Designing a minibinder against a PTS EIIA type-2 domain

The target is a PTS EIIA type-2 domain-containing protein from unclassified Spartobacteria, and the sequence used may be just one domain of it.

Target sequence: MISIRQILQPGHINLSLSSTEIPSAVNEILASLSGDTRILQWDGLKKSVLERNASAIDADGCAIVIAHGRTDAVGSLVMAVGRSTEGFPSDTTKENVRFVFVAGIPSALNSEYLRVVGTIARLCSNKDLVQKLLSTPRQDTFIDILCSGESVLS

The starting binder, 67 residues long: MLSEEEKKEAKEFLETEEGKKLYKEFKEKVGEPDIDDELVYGIIYLGLANGEKITAKELWKIYMLAR

Modelled complex:
């Protein structure tokens, strides 16, 4: 079973996204993955992620986005995340976007990706955890907070 | 990918009165006619395997983020 701690490292965390639109944020975050050895075909991952419409939903006090590509251009789950310091508006949410996740998902690990998405969705329903994610100055603490929402049953 | 047995468990839950109510509320939240039922089965099975009750709001959030 794959956990968030196994797929994220501090280099995958951008705590101060420059972008003010979802497509540019996705591209900015993709750059943090460019050297990851789990990526077998960089152009394949980028194409797969960028071909899809990113998903955005409201969370407690902010909106979050996940952009993903289901592709065997990655040998394992890869993920990166960015936080927007000021937030930016989205056409499909009431709140400003504050978190953007980008993931590459090999075909064999789709069920594990659903576990990760479930954890993210649960965190977003917990206002205290959202506030901790918004305020932490450290990438490793950001990862610890994300991991604190994982189901103990899995 | 879910096995056929895992998928069957999710389908059986969705045929219960609780599951029918959950799915109806979920569809209303999505607001689109084309539902990726395989994704729904995966999310339902995830909740069942963890012994967790999933709400229509949670199903919708995971569906919308993962589709």
């Amino acid at each position: 079973m794959i956990s968030i701690r196994q797929i994220l490292q501090p280099g995958h965390i951008n705590l101060s996204l420059s972008s003010t639109e979802i497509p540019s944020a996705v591209n900015e975050i993709l750059a943090s993955l460019s050297g990851d050895t789990r990526i077998l075909q960089w152009d394949g991952l980028k194409k797969s992620v960028l071909e899809r419409n990113a998903s955005a939903i409201d969370a407690d006090g902010c909106a979050i986005v996940i952009a993903h590509g289901r592709t065997d251009a990655v040998g394992s789950l890869v993920m990166a995340v960015g936080r927007s310091t000021e937030g930016f508006p989205s056409d499909t949410t009431k709140e400003n976007v504050r978190f953007v996740f980008v993931a590459g998902i090999p075909s064999a690990l789709n069920s594990e990706y659903l576990r990760v998405v479930g954890t993210i969705a649960r965190l977003c329903s917990n206002k205290d955890l959202v506030q901790k994610l918004l305020s932490t100055p450290r990438q490793d603490t950001f990862i610890d907070i994300l991991c604190s929402g994982e189901s103990v049953l899995s | 990918m879910l096995s056929e047995e895992e998928k069957k468990e999710a389908k059986e839950f969705l045929e219960t009165e609780e599951g029918k109510k959950l799915y109806k509320e979920f569809k209303e939240k999505v607001g689109e006619p084309d539902i990726d039922d395989e994704l729904v089965y995966g999310i339902i099975y995830l909740g069942l395997a963890n012994g967790e009750k999933i709400t229509a709001k949670e199903l919708w959030k995971i569906y919308m983020l993962a589709r």

The target's site combines strands bearing Ile57, Ile64, Ile66, His68 and Arg70 with a helical surface where nonpolar Leu114 and Val117 lie near positively charged Arg115 and Arg122. All structures and binding effects here are computed predictions, not experimental findings. Each step makes replacements in the parent, meaning the best design so far, and is compared with it.

1. Does p.Leu2Arg/p.Asn50Asp leave the binder with a stronger or a weaker hold on the target? The binder's loop residue Leu2 grazes target Ser111, and Asn50, in helix 3, rests on target Leu153. Neither: predicted binding is about equal, and the parent stays. Arg2 finds no lasting partner, Asp50 forms a salt bridge with target Arg115, and binder Leu65 picks up target Ala121. The bridge may only repay the cost of taking its charges out of water.

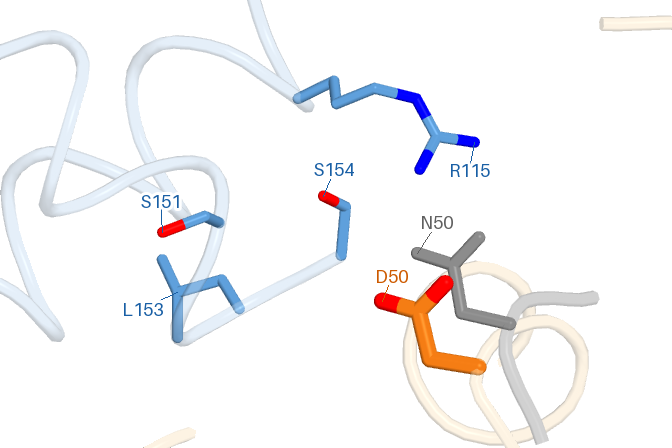
Close-up of p.Asn50Asp, with the old side chain gray, the new one orange, and target residues, including Arg115 and Leu153, blue. Here and below, any dashes link polar atoms that lie close in one sampled model; some don't hold up in repeat predictions, and the text doesn't count them.

2. Does p.Gly51Ile/p.Ala66Leu lose or gain affinity? Binder Gly51, in a loop, has no stable target contact, while Ala66, in helix 4, touches target Val117 and hydrogen-bonds through its backbone to target His68 and Arg70. It loses a great deal of predicted affinity and is dropped. The binder can no longer be placed reliably. Leucine may crowd the site, or the loop may need glycine's flexibility.

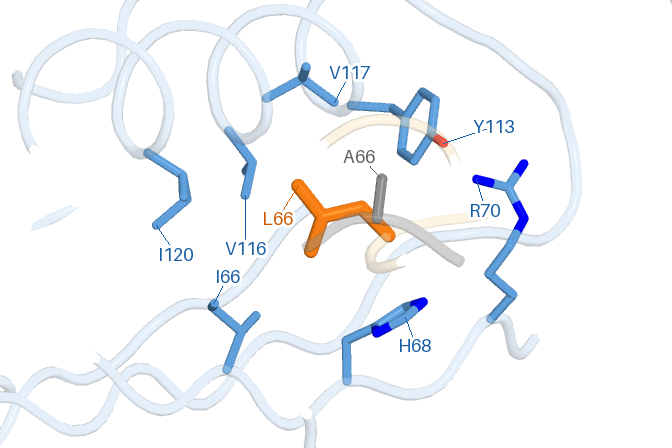
Close-up of p.Ala66Leu with target His68, Arg70 and Val117.

3. Is p.Leu46Phe/p.Met64Leu a better binder, a worse one, or equivalent? Binder Leu46, in helix 3, lies against target Leu114 and Arg115, and the backbone of Met64, in helix 4, bonds to target Ser55. A worse binder, by prediction, so the parent stands. Phe46 meets target Ser111 and Arg115 but leaves Leu114. Leu64 keeps the backbone bond and reaches target Ile57, which binder Trp60 loses. Either rearrangement could be responsible.

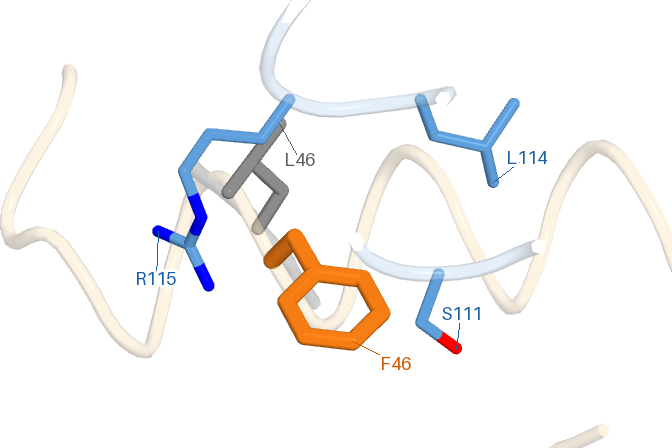
Close-up of p.Leu46Phe with target Ser111, Leu114 and Arg115.

4. Would p.Leu65Met/p.Arg67Phe be a gain or a loss? Binder Leu65, in helix 4, nestles among target Ile57, Ile64, Ile66 and Val117, and the terminal Arg67 makes backbone hydrogen bonds to target Arg52 and His68. A large predicted loss, and neither replacement is kept. No dependable bound arrangement emerges, suggesting that this end of the binder needs a close fit.

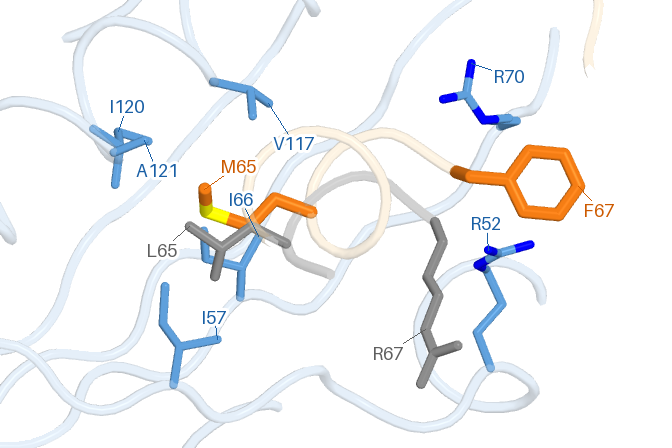
Close-up of p.Leu65Met/p.Arg67Phe with target Arg52, Ile57, Ile66 and Val117.

5. Does p.Gly47Glu, at a helix 3 position with no regular target contact, tighten or loosen the binder's grip? Neither: modelled binding is about level, and the parent is retained. Glu47 forms a salt bridge with target Arg122 while binder Glu52 loses its own, so one acid appears simply to stand in for another.

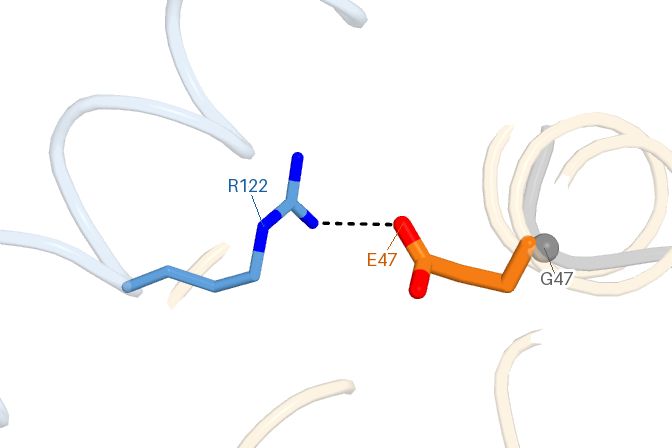
Close-up of p.Gly47Glu with target Arg122.

6. Is affinity lost or gained with p.Asn50Ile/p.Gly51Val? Binder Asn50 leans on target Leu153, and Gly51 has no settled partner. Predicted affinity is lost, and the pair is set aside. Ile50 only brushes target Arg122, and Val51 adds no stable contact. The cost may lie in forcing branched side chains into the turn out of helix 3.

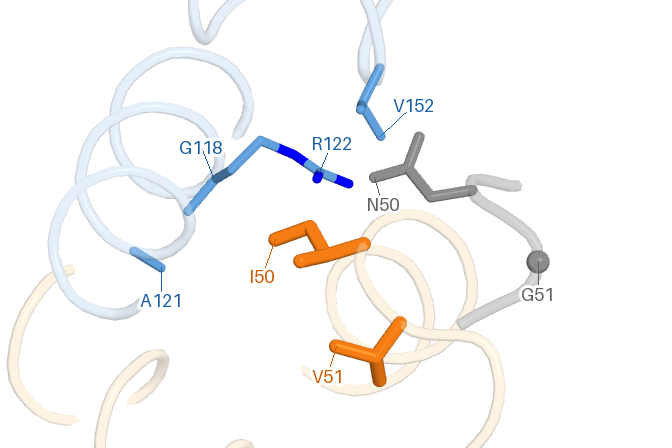
Close-up of p.Asn50Ile/p.Gly51Val with target Arg122 and Val152, the old binder laid onto the new pose.

7. How would you rate p.Glu52Arg, which reverses the charge of a binder loop residue salt-bridged to target Arg122: better, worse or equivalent? Equivalent in the prediction, so the parent remains. Binder Arg52 sits near the like charge of target Arg122, but lies against target Val152 and Leu153 and bonds to the Val152 backbone. These contacts plausibly offset the lost bridge.

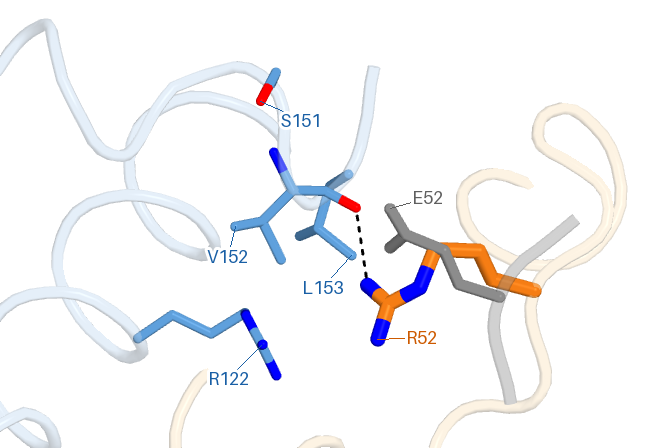
Close-up of p.Glu52Arg with target Arg122, Val152 and Leu153.

8. Is p.Asn50Phe/p.Ala66Leu a gain or a loss? Binder Asn50 contacts target Leu153, and Ala66 meets target His68, Arg70 and Val117. A heavy computed loss, and the variant is discarded. Its position on the target is uncertain. Leu66 is shared with step 2, which points toward crowding there, although it is never tested alone.

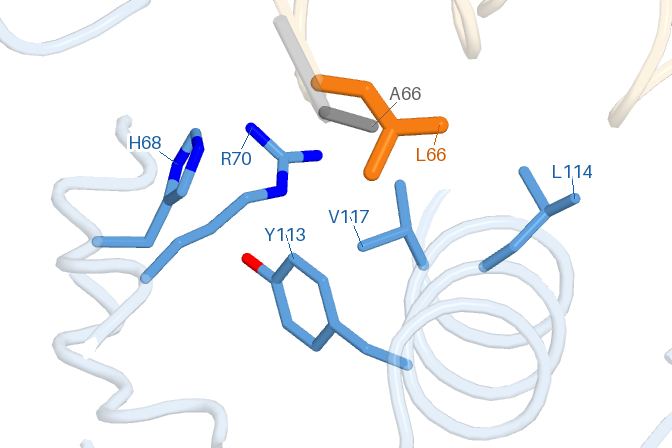
Close-up of p.Ala66Leu with target His68, Arg70, Tyr113 and Val117.

9. Does p.Asn50Glu, replacing the binder's asparagine against target Leu153, improve or worsen binding? Neither: expected binding is much the same, and the parent stays. Glu50 forms salt bridges with target Arg115 and Arg122. As with aspartate in step 1, pairing charges here brings no clear benefit, perhaps because water competes well for them.

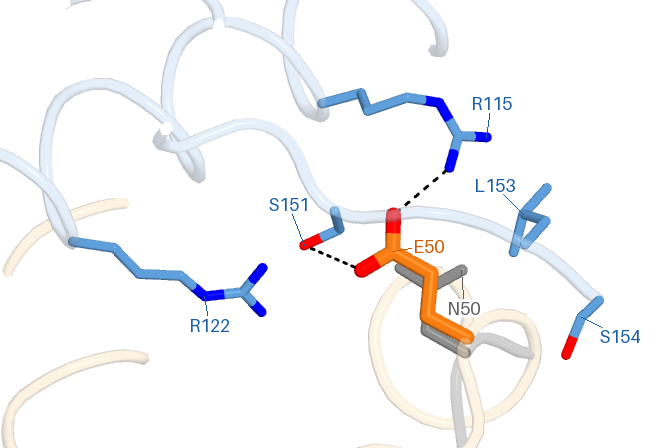
Close-up of p.Asn50Glu with target Arg115, Arg122 and Leu153.

10. Would you expect p.Leu39Met/p.Leu65Ile to lose or gain affinity? Binder Leu39, in helix 3, touches target Leu114, and Leu65 occupies the target's isoleucine cluster. It loses predicted affinity and is not kept. Met39 still meets Leu114, while Ile65 gains a backbone bond to target His68 but no longer reaches target Ile64. Binder Trp60, Lys61 and Ala66 also shed contacts. Isoleucine's branching may unsettle helix 4 despite new backbone bonds elsewhere, though Met39 could contribute.

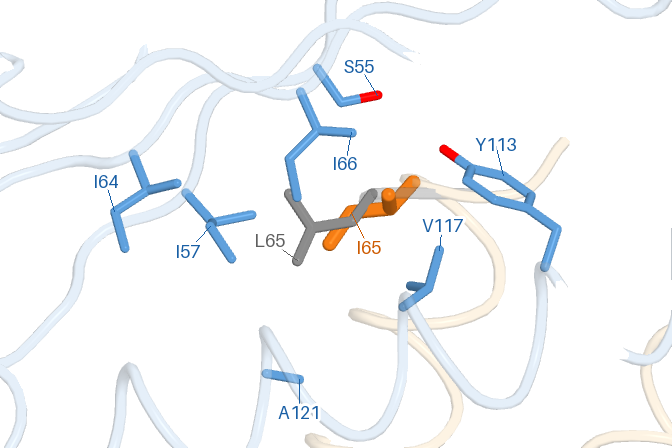
Close-up of p.Leu65Ile with target Ile57, Ile64, Ile66 and Val117.

11. Is p.Leu46Val/p.Glu52Arg better, worse or equivalent? Binder Leu46 rests on target Leu114 and Arg115, and Glu52 pairs with target Arg122. A better predicted binder, and it becomes the parent. Val46 meets target Ser111 and Arg115. Binder Arg52 lies along target Arg122, despite their like charges, and bonds to the backbone of target Leu153. Binder Met64 and Ala66 let go of target Ser55 and Val117, respectively. Since p.Glu52Arg alone is neutral, the smaller valine probably matters, by itself or together with the arginine.

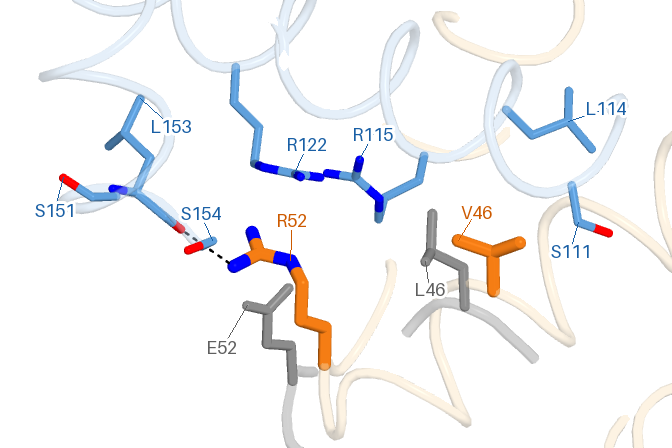
Close-up of p.Leu46Val/p.Glu52Arg with target Ser111, Arg115, Arg122 and Leu153.

12. Would p.Gly42Ser/p.Glu58Ile bring a gain or a loss? Binder Gly42, in helix 3, skims target Leu114, and Glu58, in helix 4, hardly reaches target Arg122. A predicted gain, and both replacements carry forward. Ser42 remains a marginal contact, whereas Ile58 settles against Arg122. Binder Val46 adds target Leu114, Asn50 adds target Arg115, and binder Arg52 bonds to the backbone of target Glu150. Isoleucine may suit the hydrocarbon stem of Arg122, but serine's share cannot be separated.

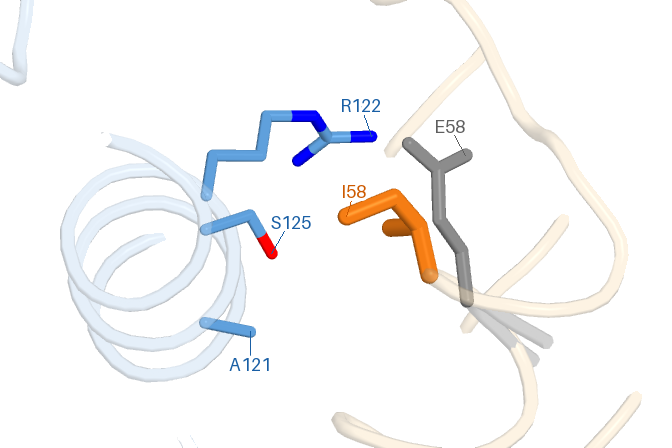
Close-up of p.Glu58Ile with target Ala121, Arg122 and Ser125.

13. Is binding stronger or weaker after p.Lys61Tyr/p.Arg67Tyr? Binder Lys61, in helix 4, lies on target Ile57 and bonds to target Ser125, while the Arg67 backbone bonds to target Arg52. Far weaker, as modelled, so the parent holds. Tyr61 spreads over target Ile57, Ala121, Cys124 and Ser125 and bonds to the backbone of target Asp58, and Tyr67 keeps its backbone bond. However, the binder shifts, its Ile43 leaving target Leu114 and its Val46 leaving target Ser111. Accommodating the rings may pull helix 3 out of place.

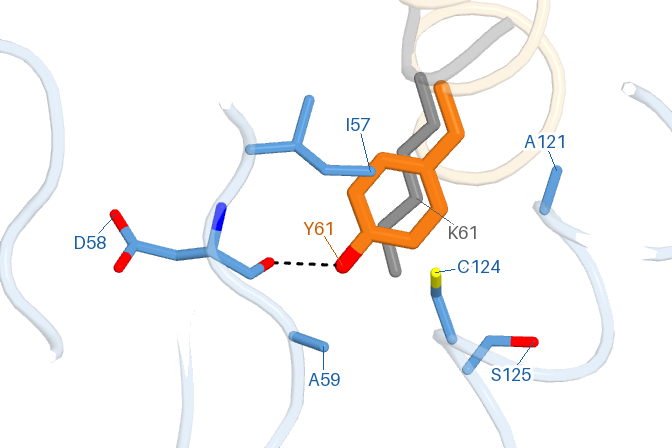
Close-up of p.Lys61Tyr with target Ile57, Asp58, Cys124 and Ser125.

14. Does p.Lys53Asp, at a binder loop residue whose backbone bonds to target Arg122, lose or gain affinity? Computed affinity falls sharply, and lysine stays. Asp53 has no persistent target contact. New contacts appear, including a backbone bond from binder Asn50 to Arg122, but binder Leu39, Val46 and Asn50 lose packing. The loop may therefore help position helix 3.

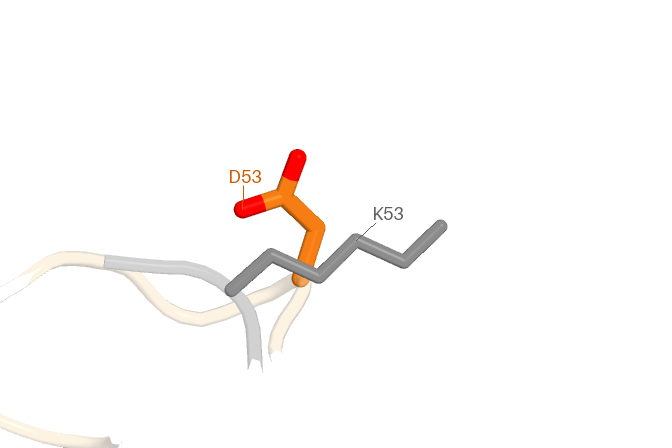
Close-up of p.Lys53Asp, the old binder laid onto the new pose, with no target residue near enough to draw.

15. Does p.Ala66Glu/p.Arg67Ala give a better, worse or equivalent binder? The binder's Ala66 backbone bonds to target His68 and Arg70, and that of Arg67 to target Arg52. A far worse one, by prediction, and it is dropped. Ala67 retains its bond, but Glu66 loses those to His68 and Arg70 and merely grazes target Arg52. Like leucine, glutamate may be too large here, although removing Arg67 could also matter.

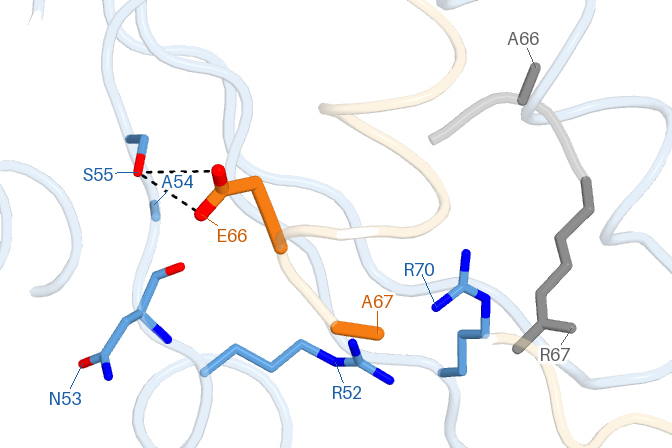
Close-up of p.Ala66Glu/p.Arg67Ala with target Arg52 and Arg70, the old binder laid onto the new pose.

16. Would you call p.Ile43Met/p.Val46Leu a gain or a loss? Both helix 3 residues touch target Leu114, and Val46 also meets target Ser111 and Arg115. A large modelled loss, leaving the parent unchanged. With no trustworthy placement, contacts cannot explain it. Leu46 is tolerated in the starting design, so Met43, or lengthening both neighbors together, may overfill this surface.

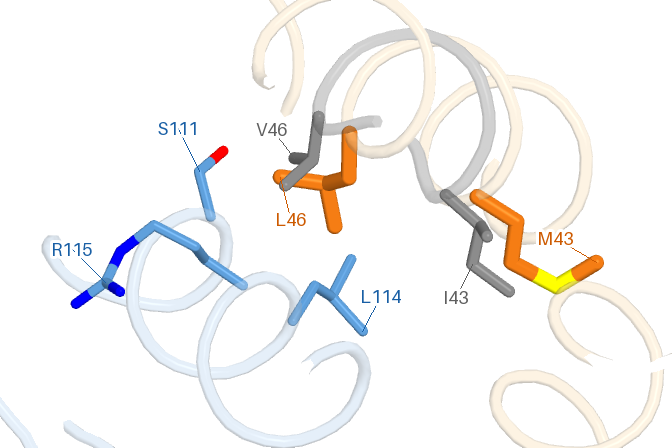
Close-up of p.Ile43Met/p.Val46Leu with target Ser111, Leu114 and Arg115, the variant laid onto the parent's pose.

17. With p.Gly47Glu, does the present parent hold the target more firmly or less? Binder Gly47 still lacks a stable target contact. More firmly, according to the prediction, and the replacement is kept. Glu47 forms a salt bridge with target Arg122. Binder Arg52 leaves target Glu150 and Leu153 to bond with target Thr119 and the backbone of target Arg115, near that residue's like charge. Unlike in step 5, there is no Glu52 bridge to displace, which probably explains the different result.

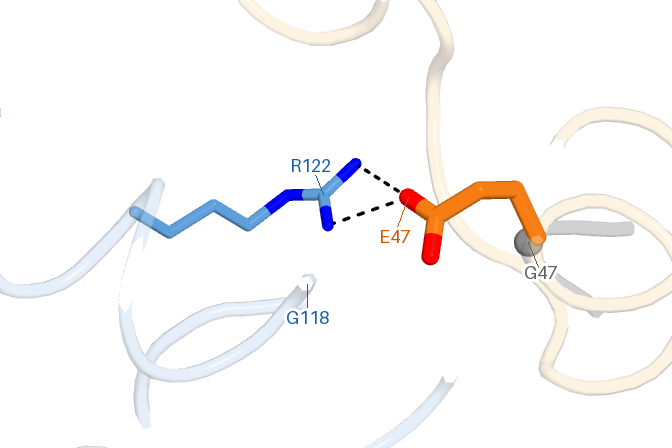
Close-up of p.Gly47Glu with target Gly118 and Arg122.

The best design overall carries p.Gly42Ser/p.Leu46Val/p.Gly47Glu/p.Glu52Arg/p.Glu58Ile. It is predicted to bind far better than the starting design, with a confidently modelled interface.

Final sequence: MLSEEEKKEAKEFLETEEGKKLYKEFKEKVGEPDIDDELVYSIIYVELANGRKITAKILWKIYMLAR

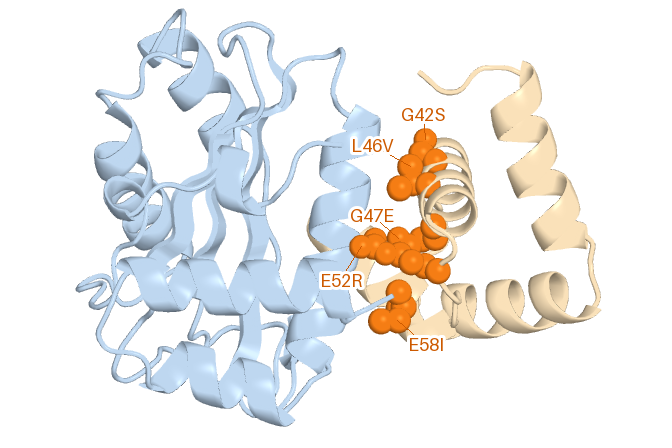
The whole final complex, with the target pale blue, the binder pale orange, and side chains that differ from the start as orange spheres.

What, then, does this target want? On binder helix 4, the predictions favor leucine at 65 against target Ile57, Ile64, Ile66 and Val117. Around it, binder Trp60, Lys61 and Met64 cover target Ile57, and Ile62 covers target Val117 and Gly118. They also favor small Ala66 followed by Arg67, whose backbones bond to target His68, Arg70 and Arg52. On helix 3, they favor aliphatic side chains against target Leu114: Leu39, Ile43 and a compact Val46.

Around target Arg122, the preferred binder arrangement combines an acid at 47, the backbone bond of Lys53, and packing from Arg52 and Ile58, the latter tested only alongside Ser42. Acids at binder position 50 bring salt bridges without a clear predicted benefit.

The predictions argue against aspartate at 53. With less certainty, because the replacements come in pairs, they also disfavor larger residues at 46 and 66, aromatic rings at 61 and 67, branched residues at 51, methionine at 43, and even conservative substitutes for Leu65.